Designing a minibinder against a Chloroflexota FMN-binding protein

A proline, with its rigid ring set between a leucine and an aspartate, marks one loop of the site examined here. The target was a pyridoxamine 5'-phosphate oxidase-related FMN-binding protein from Chloroflexota, and the binder was a three-helix miniprotein of 63 residues.

The target sequence, possibly one domain of the protein: MRYEDQRALRTLIDHNHTAALGTVTADGAPFVSYVLYAVERRAGYDPTFLLLLSRLSAHTGHLLADPRLSLLITAVPTSVADPQALARVTIQGEAVPIAREAPEYPAAKACYLHQLPGQEHLFALPDFTLFRVQLYEARYIGGFGRAFTLDTAKLAAVLTMNIAGPA

The starting binder: MSEEEKIEKAIKIFKLLIEKAKKSENGEEKLESIKELLKIFKKSGNPEKMLKILESYYLIVSN

The two are predicted to dock like this:
């Protein structure tokens, strides 16, 4: 995986904030829905995602019963002539709720709202749970002949690499 | 849209949320969240902001 691939994957994740969320229903069936996410980078920890989800939504009930999830993040679908060449990443992970009383909650909330400031009012509502997503494996397609599988360590390296380069 | 029209639309959304809650297995939890949202709406002096919040909430809980 070349530096240009790593930068492209990082940009796809950092500049999107929307994903298709895959969850497992009570009957073991796949369920797909639409979510917002933020990227959480804490010193001394691997990067994680943050999801702010209502306990009244179906996918939240699924995650509370079975924490396994997937996220599909794509480039804008109209950005390519060939639909098969659309840049995209599938990420496997597990969701863990962050209790409102936990010492880490204020920092996680601040991280989420820094990236998604339009969502502040939802934190005042009692039905919302902030989830931290542990990231295990990613499959990235950056274009033709550019398909990669990343484990936790490789994904963490992409999400923490220095990308402050010439514009 | 006038402020009056925004308030009317907000009331319609509250009615839709209440009907969803009554039909849901978790109806009591949903009603509690709707009650909190109504309190926030009543304390706010900004119908446009509150309508946007209500619309977003309705979409989120419909997942």
């Amino acid at each position: 995986m070349r530096y240009e691939d790593q930068r492209a994957l990082r940009t796809l994740i950092d500049h999107n904030h929307t994903a298709a969320l895959g969850t497992v229903t009570a009957d073991g069936a796949p369920f797909v829905s639409y979510v917002l996410y933020a990227v959480e980078r804490r010193a001394g920890y691997d990067p994680t995602f943050l999801l702010l989800l209502s306990r009244l939504s179906a996918h939240t009930g699924h995650l509370l019963a079975d924490p396994r999830l997937s996220l599909l993040i794509t480039a804008v679908p109209t950005s390519v002539a060939d639909p098969q060449a659309l840049a995209r990443v599938t990420i496997q992970g597990e969701a863990v709720p962050i209790a409102r009383e936990a010492p880490e909650y204020p920092a996680a909330k601040a991280c989420y709202l820094h990236q998604l400031p339009g969502q502040e009012h939802l934190f005042a509502l009692p039905d919302f749970t902030l989830f931290r997503v542990q990231l295990y494996e990613a499959r990235y397609i950056g274009g033709f002949g550019r398909a990669f599988t990343l484990d936790t360590a490789k994904l963490a390296a992409v999400l923490t690499m220095n990308i402050a380069g010439p514009a | 849209m006038s402020e009056e029209e925004k308030i009317e639309k907000a009331i319609k959304i509250f009615k839709l949320l209440i009907e969803k809650a009554k039909k849901s297995e978790n109806g009591e939890e949903k009603l509690e969240s709707i009650k909190e949202l109504l309190k926030i709406f009543k304390k706010s002096g900004n119908p446009e902001k509150m309508l946007k919040i209500l619309e977003s909430y309705y979409l989120i809980v419909s997942n």

Every structure and outcome below was computed, and none was confirmed by experiment. All swaps were in the binder, and each variant was made from the running best and compared with it. At first that was the starting design, which the model could not place on the target with confidence.

The first variant, p.Lys30Trp + p.Tyr57Met, was predicted to impair binding. It put a bulky aromatic ring in place of a charge on the binder's second helix and removed a ring and its hydroxyl from the third. Neither version had a reliable position on the target, so contacts could not explain the decline.

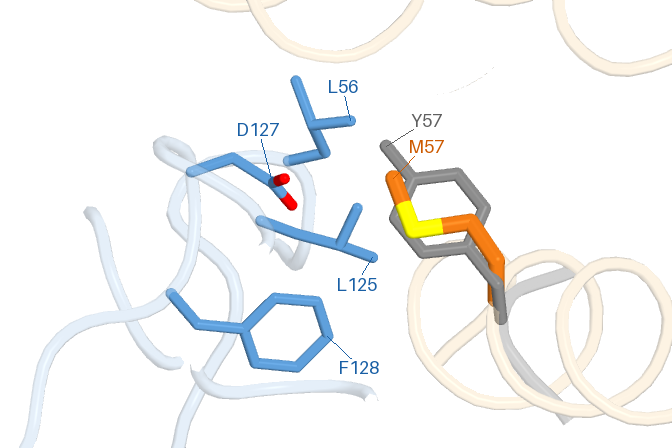
The binder swap p.Tyr57Met, with the old side chain in gray, the new one in orange, and target Leu56, Leu125, Asp127 and Phe128 in blue. Here and below, any dashes link polar atoms that lie close in one sampled model; a bond that most other predictions lack is treated as absent in the text.

With p.Glu29Gly + p.Leu37Ile, predicted binding stayed about the same. Both swaps lay in the second helix, and both introduced residues that generally favor a helix less than those they replaced. The placement remained uncertain, and neither swap was kept.

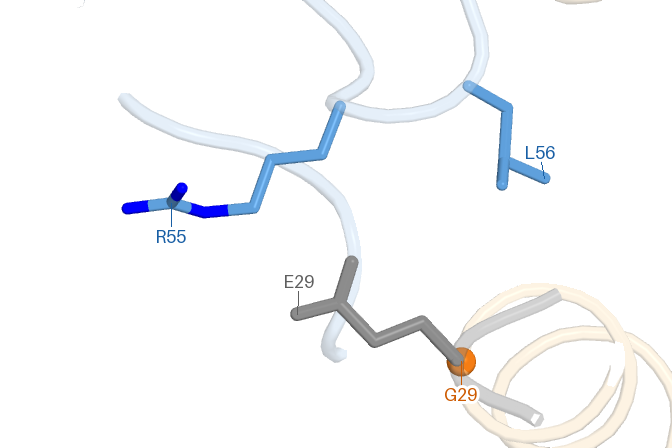
The binder swap p.Glu29Gly, shown with target Arg55 and Leu56.

The variant p.Glu29Gln + p.Ile40Trp + p.Val61Tyr + p.Asn63Gln underperformed in silico. It removed a negative charge, added large rings to the second and third helices, and lengthened the last side chain of the binder. No dependable interface appeared, leaving the cause unknown.

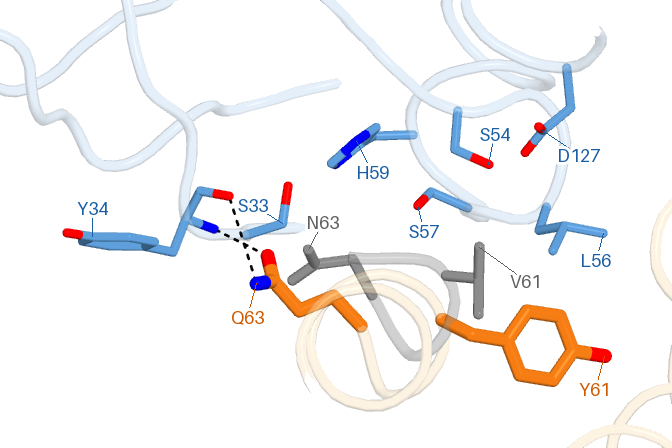
The binder swaps p.Val61Tyr + p.Asn63Gln, with target residues including Tyr34, Leu56, Ser57 and His59.

By the model, p.Tyr57Ile + p.Ile60Glu made the design less likely to bind. The third helix lost an aromatic ring and exchanged a hydrophobic side chain for an acid. Losing nonpolar surface may have mattered, but there was no trustworthy complex against which to check that idea.

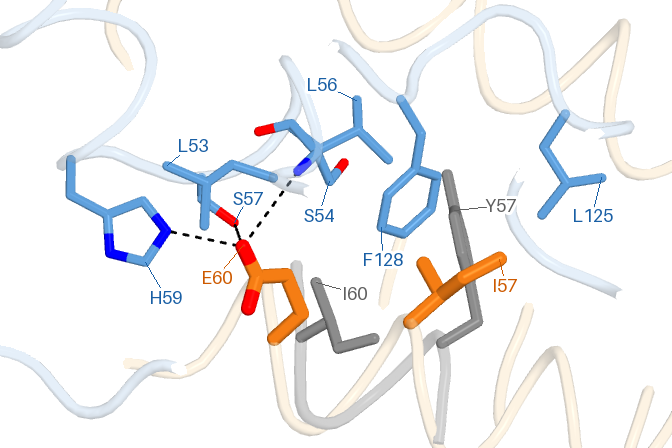
The binder swaps p.Tyr57Ile + p.Ile60Glu, with target residues including Leu56, Ser57, Leu125 and Phe128.

Next came p.Glu36Ile + p.Val61Asp, which was predicted to impair binding. The swaps ran in opposite chemical directions, from acidic to hydrophobic on the second helix and from hydrophobic to acidic on the third. The binder still had no settled position, and the two effects could not be separated.

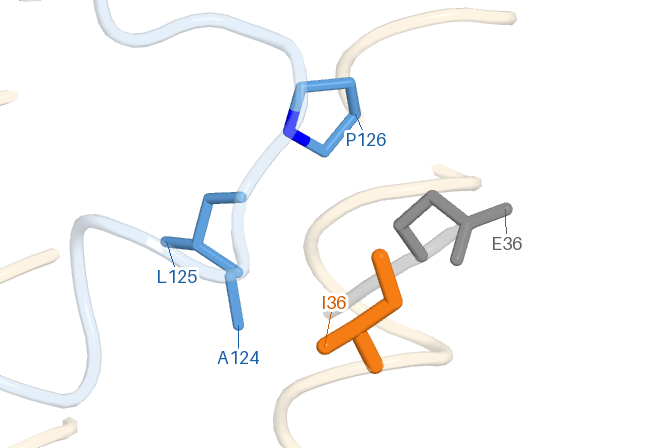
The binder swap p.Glu36Ile, shown with target Ala124, Leu125 and Pro126.

The pair p.Leu37Phe + p.Ile53Thr performed about as well as the starting design in silico. An aromatic ring on the second helix and a smaller, more polar side chain on the third left the docking unresolved.

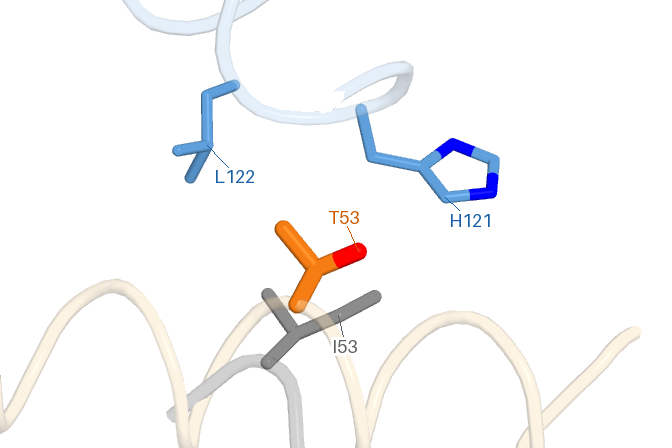
The binder swap p.Ile53Thr, shown with target His121 and Leu122.

A variant carrying p.Ile60Val + p.Val61Asn was less likely to bind, by the model. Both swaps reduced the hydrophobic character of the end of the third helix, although no reliable contacts tied the result to that loss. The starting design remained the running best.

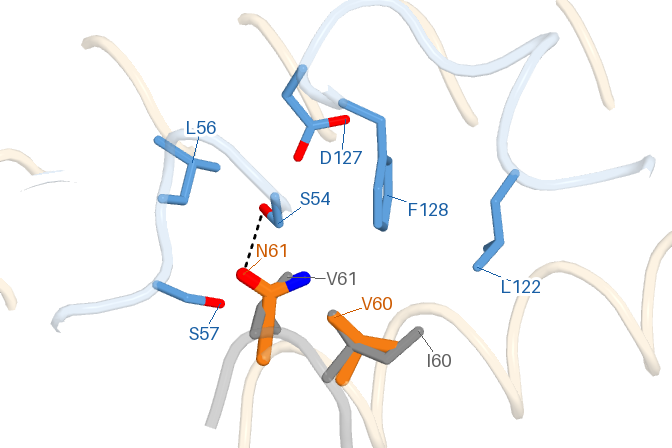
The binder swaps p.Ile60Val + p.Val61Asn, with target residues including Leu56, Ser57, Leu122 and Phe128.

The combination p.Asn26Tyr + p.Glu36Ile was predicted to improve binding and became the running best. The model now placed the binder with confidence. On the second helix, binder Ile36 rested against target Leu125 and Pro126, a nonpolar surface that should suit isoleucine better than a charged glutamate. Binder Tyr26, in the loop between the first two helices, only grazed target Arg55.

The same isoleucine had appeared in an underperforming variant alongside p.Val61Asp. The aspartate may have masked a benefit, or the tyrosine may have been needed. Neither new residue was tested alone, and both were carried forward.

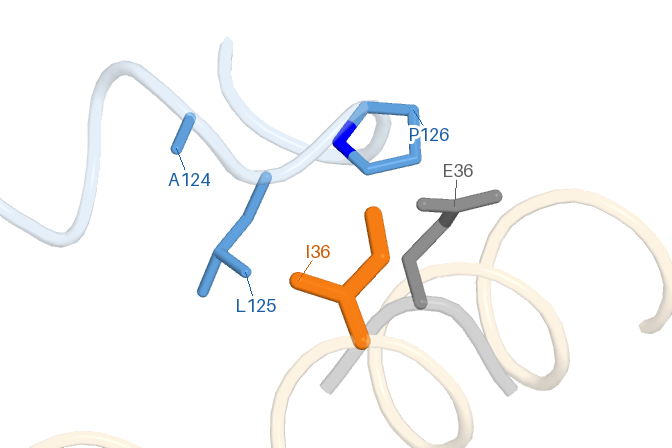
The binder swap p.Glu36Ile, drawn with target Ala124, Leu125 and Pro126.

Against this new running best, p.Glu32Arg + p.Ile60Val underperformed in silico. Binder Glu32 had lain against target Pro126, while binder Ile60 had contacted target Leu122 and Phe128 and formed a hydrogen bond from its backbone to target Ser57. After the swaps, the placement became uncertain again. Valine retains the backbone groups but has one carbon fewer, so looser packing was a possible cause, as was the charge reversal at position 32.

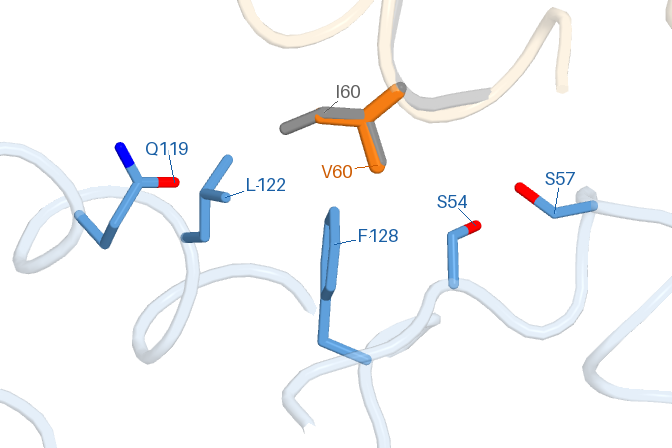
The binder swap p.Ile60Val, with target residues including Ser57, Leu122 and Phe128.

The swaps p.Ile36Tyr + p.Val61Phe were predicted to impair binding severely. Binder Ile36 had fitted against target Leu125 and Pro126, and binder Val61 against target Leu56. With aromatic rings at both positions, the model lost its clear view of the complex. One or both rings may have been too large for a surface that had accommodated a compact, branched side chain.

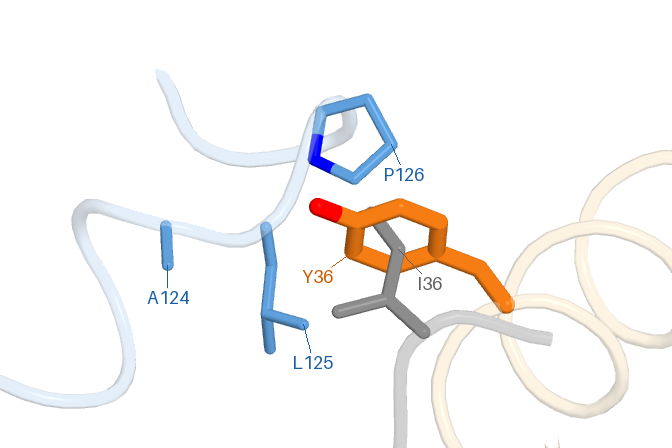
The binder swap p.Ile36Tyr, shown with target Ala124, Leu125 and Pro126.

With p.Ile60Tyr + p.Asn63Leu, the design was less likely to bind, by the model. The binder's terminal Asn63 had touched target His59 and made hydrogen bonds from its side chain to the backbone of target Tyr34 and from its own backbone to that of target Ala58. Leucine could not supply the side-chain bond, and tyrosine at position 60 may have crowded target Leu122 and Phe128. The variant had no reliable placement to distinguish these explanations.

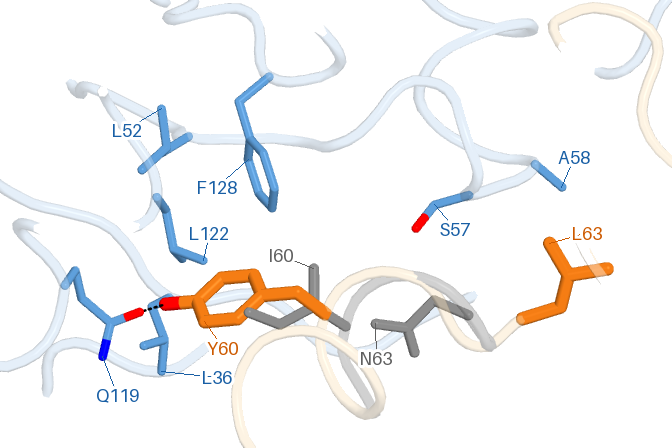
The binder swaps p.Ile60Tyr + p.Asn63Leu, with target residues including Ser57, Ala58, Leu122 and Phe128.

The variant p.Glu29Arg + p.Ser33Ala + p.Ile53Leu + p.Ile60Asn underperformed by a wide margin in silico. In the running best, binder Glu29 formed a salt bridge with target Arg55, and binder Ser33 lay against target Leu125 and Pro126 while hydrogen bonding to target Asp127. Binder Ile53 met target His121, and binder Ile60 met target Leu122 and Phe128.

The swaps put a positive charge where it might repel the target arginine, removed the serine hydroxyl, reshaped position 53 and made position 60 polar. Any of these could have contributed, and the model no longer settled on a complex.

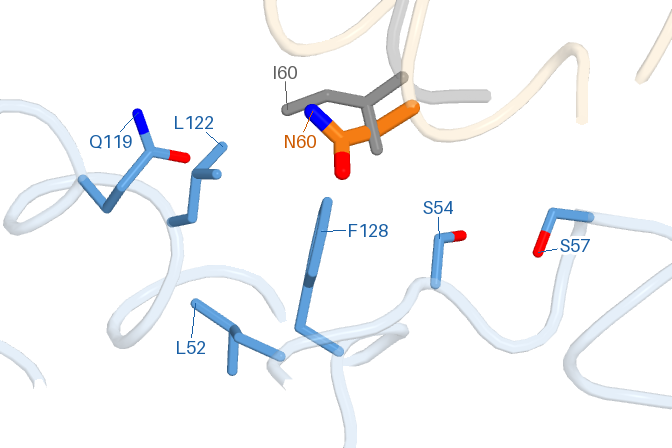
The binder swap p.Ile60Asn, with target residues including Ser57, Gln119, Leu122 and Phe128.

The set p.Ser24Ala + p.Lys30Leu + p.Lys42Glu + p.Ile53Asp was predicted to improve binding greatly, and all four swaps entered the running best. Several changes converged on target Leu56. Binder Leu30 lay against it as the lysine had, but offered a wholly nonpolar side chain. In the binder's loop, Ala24 brushed it where serine had made no lasting contact. The unchanged binder Tyr26 now leaned on it too, and gained a hydrogen bond to target Arg55.

Binder Asp53 kept the contact that isoleucine had made with target His121, whose polar ring can suit an acidic neighbor. Position 42 made no persistent target contact before or after. A better hydrophobic enclosure of target Leu56 was a plausible reason for the gain, though no single swap could be credited.

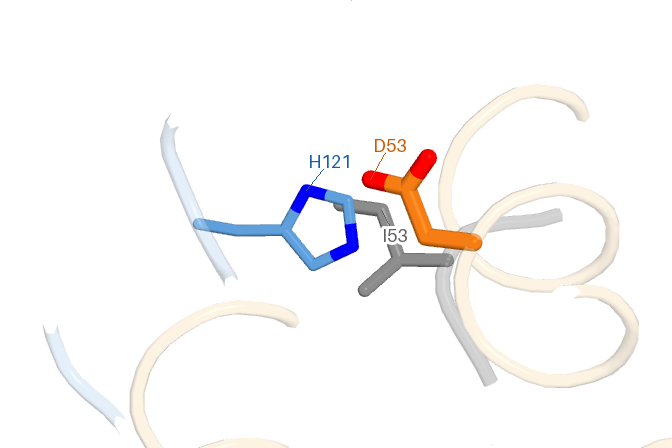
The binder swap p.Ile53Asp, shown with target His121.

Predicted binding was essentially unchanged by p.Glu29Asp + p.Glu32Lys + p.Asp53Glu + p.Val61Ile. Binder Glu29 by now only skimmed target Arg55, Pro126 and Asp127, and the shorter aspartate lost touch with the arginine. Binder Lys32 met target Pro126 more lightly than glutamate had, and binder Tyr26 lost its packing against target Leu56. Binder Glu53 and Ile61 preserved the contacts with target His121 and Leu56, respectively. The changes may each have been minor or may have offset one another, and the variant was not kept.

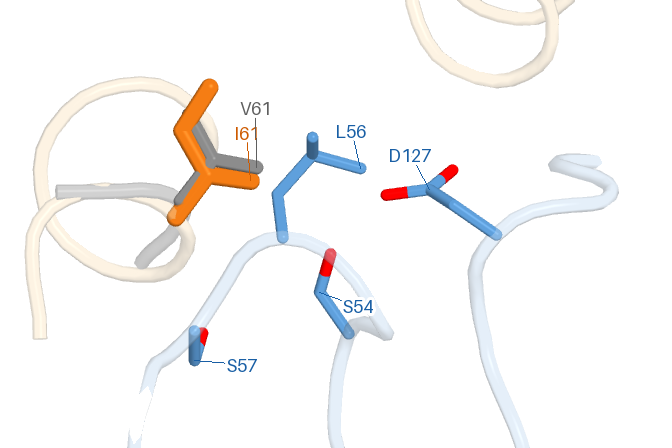
The binder swap p.Val61Ile, shown with target Ser54, Leu56, Ser57 and Asp127.

The pair p.Lys23Thr + p.Val61Ile outperformed the running best in silico and replaced it. Position 23, on the binder's first helix, had no consistent contact with the target as either residue. Binder Ile61 sat against target Leu56 as valine had, and its extra carbon may have improved the fit. However, the same swap had just appeared in a neutral variant, and an indirect effect of the threonine remained possible. The contacts alone did not explain the gain.

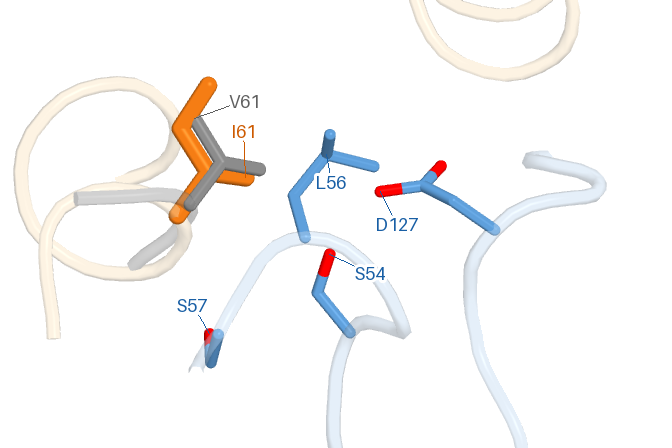
The binder swap p.Val61Ile, drawn with target Ser54, Leu56, Ser57 and Asp127.

By the model, p.Tyr57Ala + p.Asn63Thr left the design far less likely to bind. From the third helix, binder Tyr57 had pressed against target Leu125, Asp127 and Phe128 and hydrogen bonded to the aspartate. Binder Asn63 had retained its backbone bond to target Ala58 and its contact with target His59. The variant could not be positioned reliably. Losing the tyrosine's ring and hydroxyl was a likely contributor, but the branched threonine may also have disturbed the end of the chain.

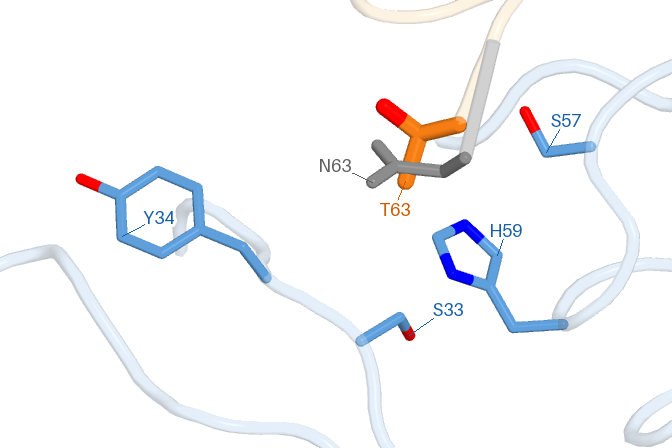
The binder swap p.Asn63Thr, shown with target Ser33, Tyr34, Ser57 and His59.

The variant p.Ile7Lys + p.Ile40Met came out about level with the running best in silico and was not kept. Position 7, on the first helix, had no regular target partner in either form. On the second helix, binder Ile40 had made only glancing contact with target His121 and Ala124, whereas the longer methionine settled against the histidine. That fuller contact came with no net predicted benefit.

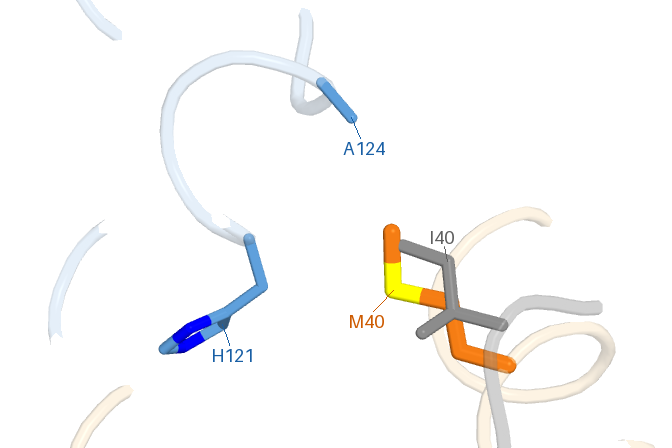
The binder swap p.Ile40Met, shown with target His121 and Ala124.

The best design overall carried p.Lys23Thr + p.Ser24Ala + p.Asn26Tyr + p.Lys30Leu + p.Glu36Ile + p.Lys42Glu + p.Ile53Asp + p.Val61Ile. It far outperformed the starting design in silico, and its interface was predicted with confidence.

Its sequence: MSEEEKIEKAIKIFKLLIEKAKTAEYGEELLESIKILLKIFEKSGNPEKMLKDLESYYLIISN

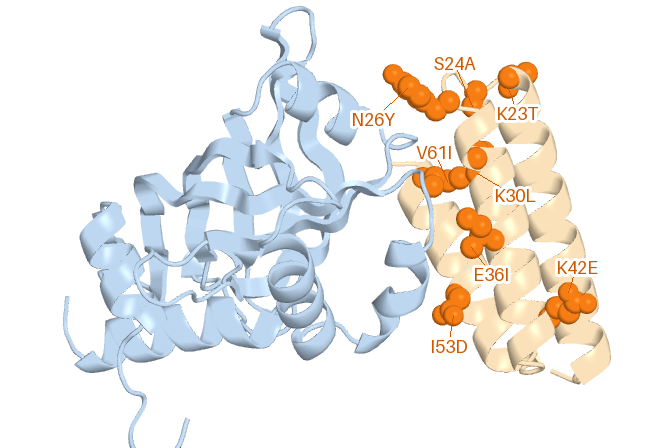
The whole final complex, with the target in pale blue, the binder in pale orange, and side chains that differ from the start as orange spheres.

The predictions favored a binder that covered two hydrophobic patches on this target. Around target Leu56, they favored aliphatic side chains at binder positions 30 and 61, here leucine and isoleucine, together with a tyrosine at 26 that could also hydrogen bond to target Arg55. Over target Leu125 and Pro126, they favored a compact, branched isoleucine at binder position 36, flanked by binder Glu32 and Leu37. Binder Tyr57 and Ile60 extended that cover to target Phe128.

The favored polar contacts were hydrogen bonds from binder Ser33 and Tyr57 to target Asp127, and from the backbone of binder Ile60 and Asn63 to target Ser57 and Ala58. Binder position 53, facing target His121, appeared more tolerant and accepted either acidic residue.

The predictions argued against aromatic bulk at binder positions 36 and 61, polar residues at 61, and giving up Ser33, Tyr57 or Asn63. Every variant that replaced binder Ile60 underperformed in silico, whether the replacement was smaller, aromatic, polar or charged. Because all swaps were made in combination, these preferences remained inferences from recurring outcomes and modelled contacts.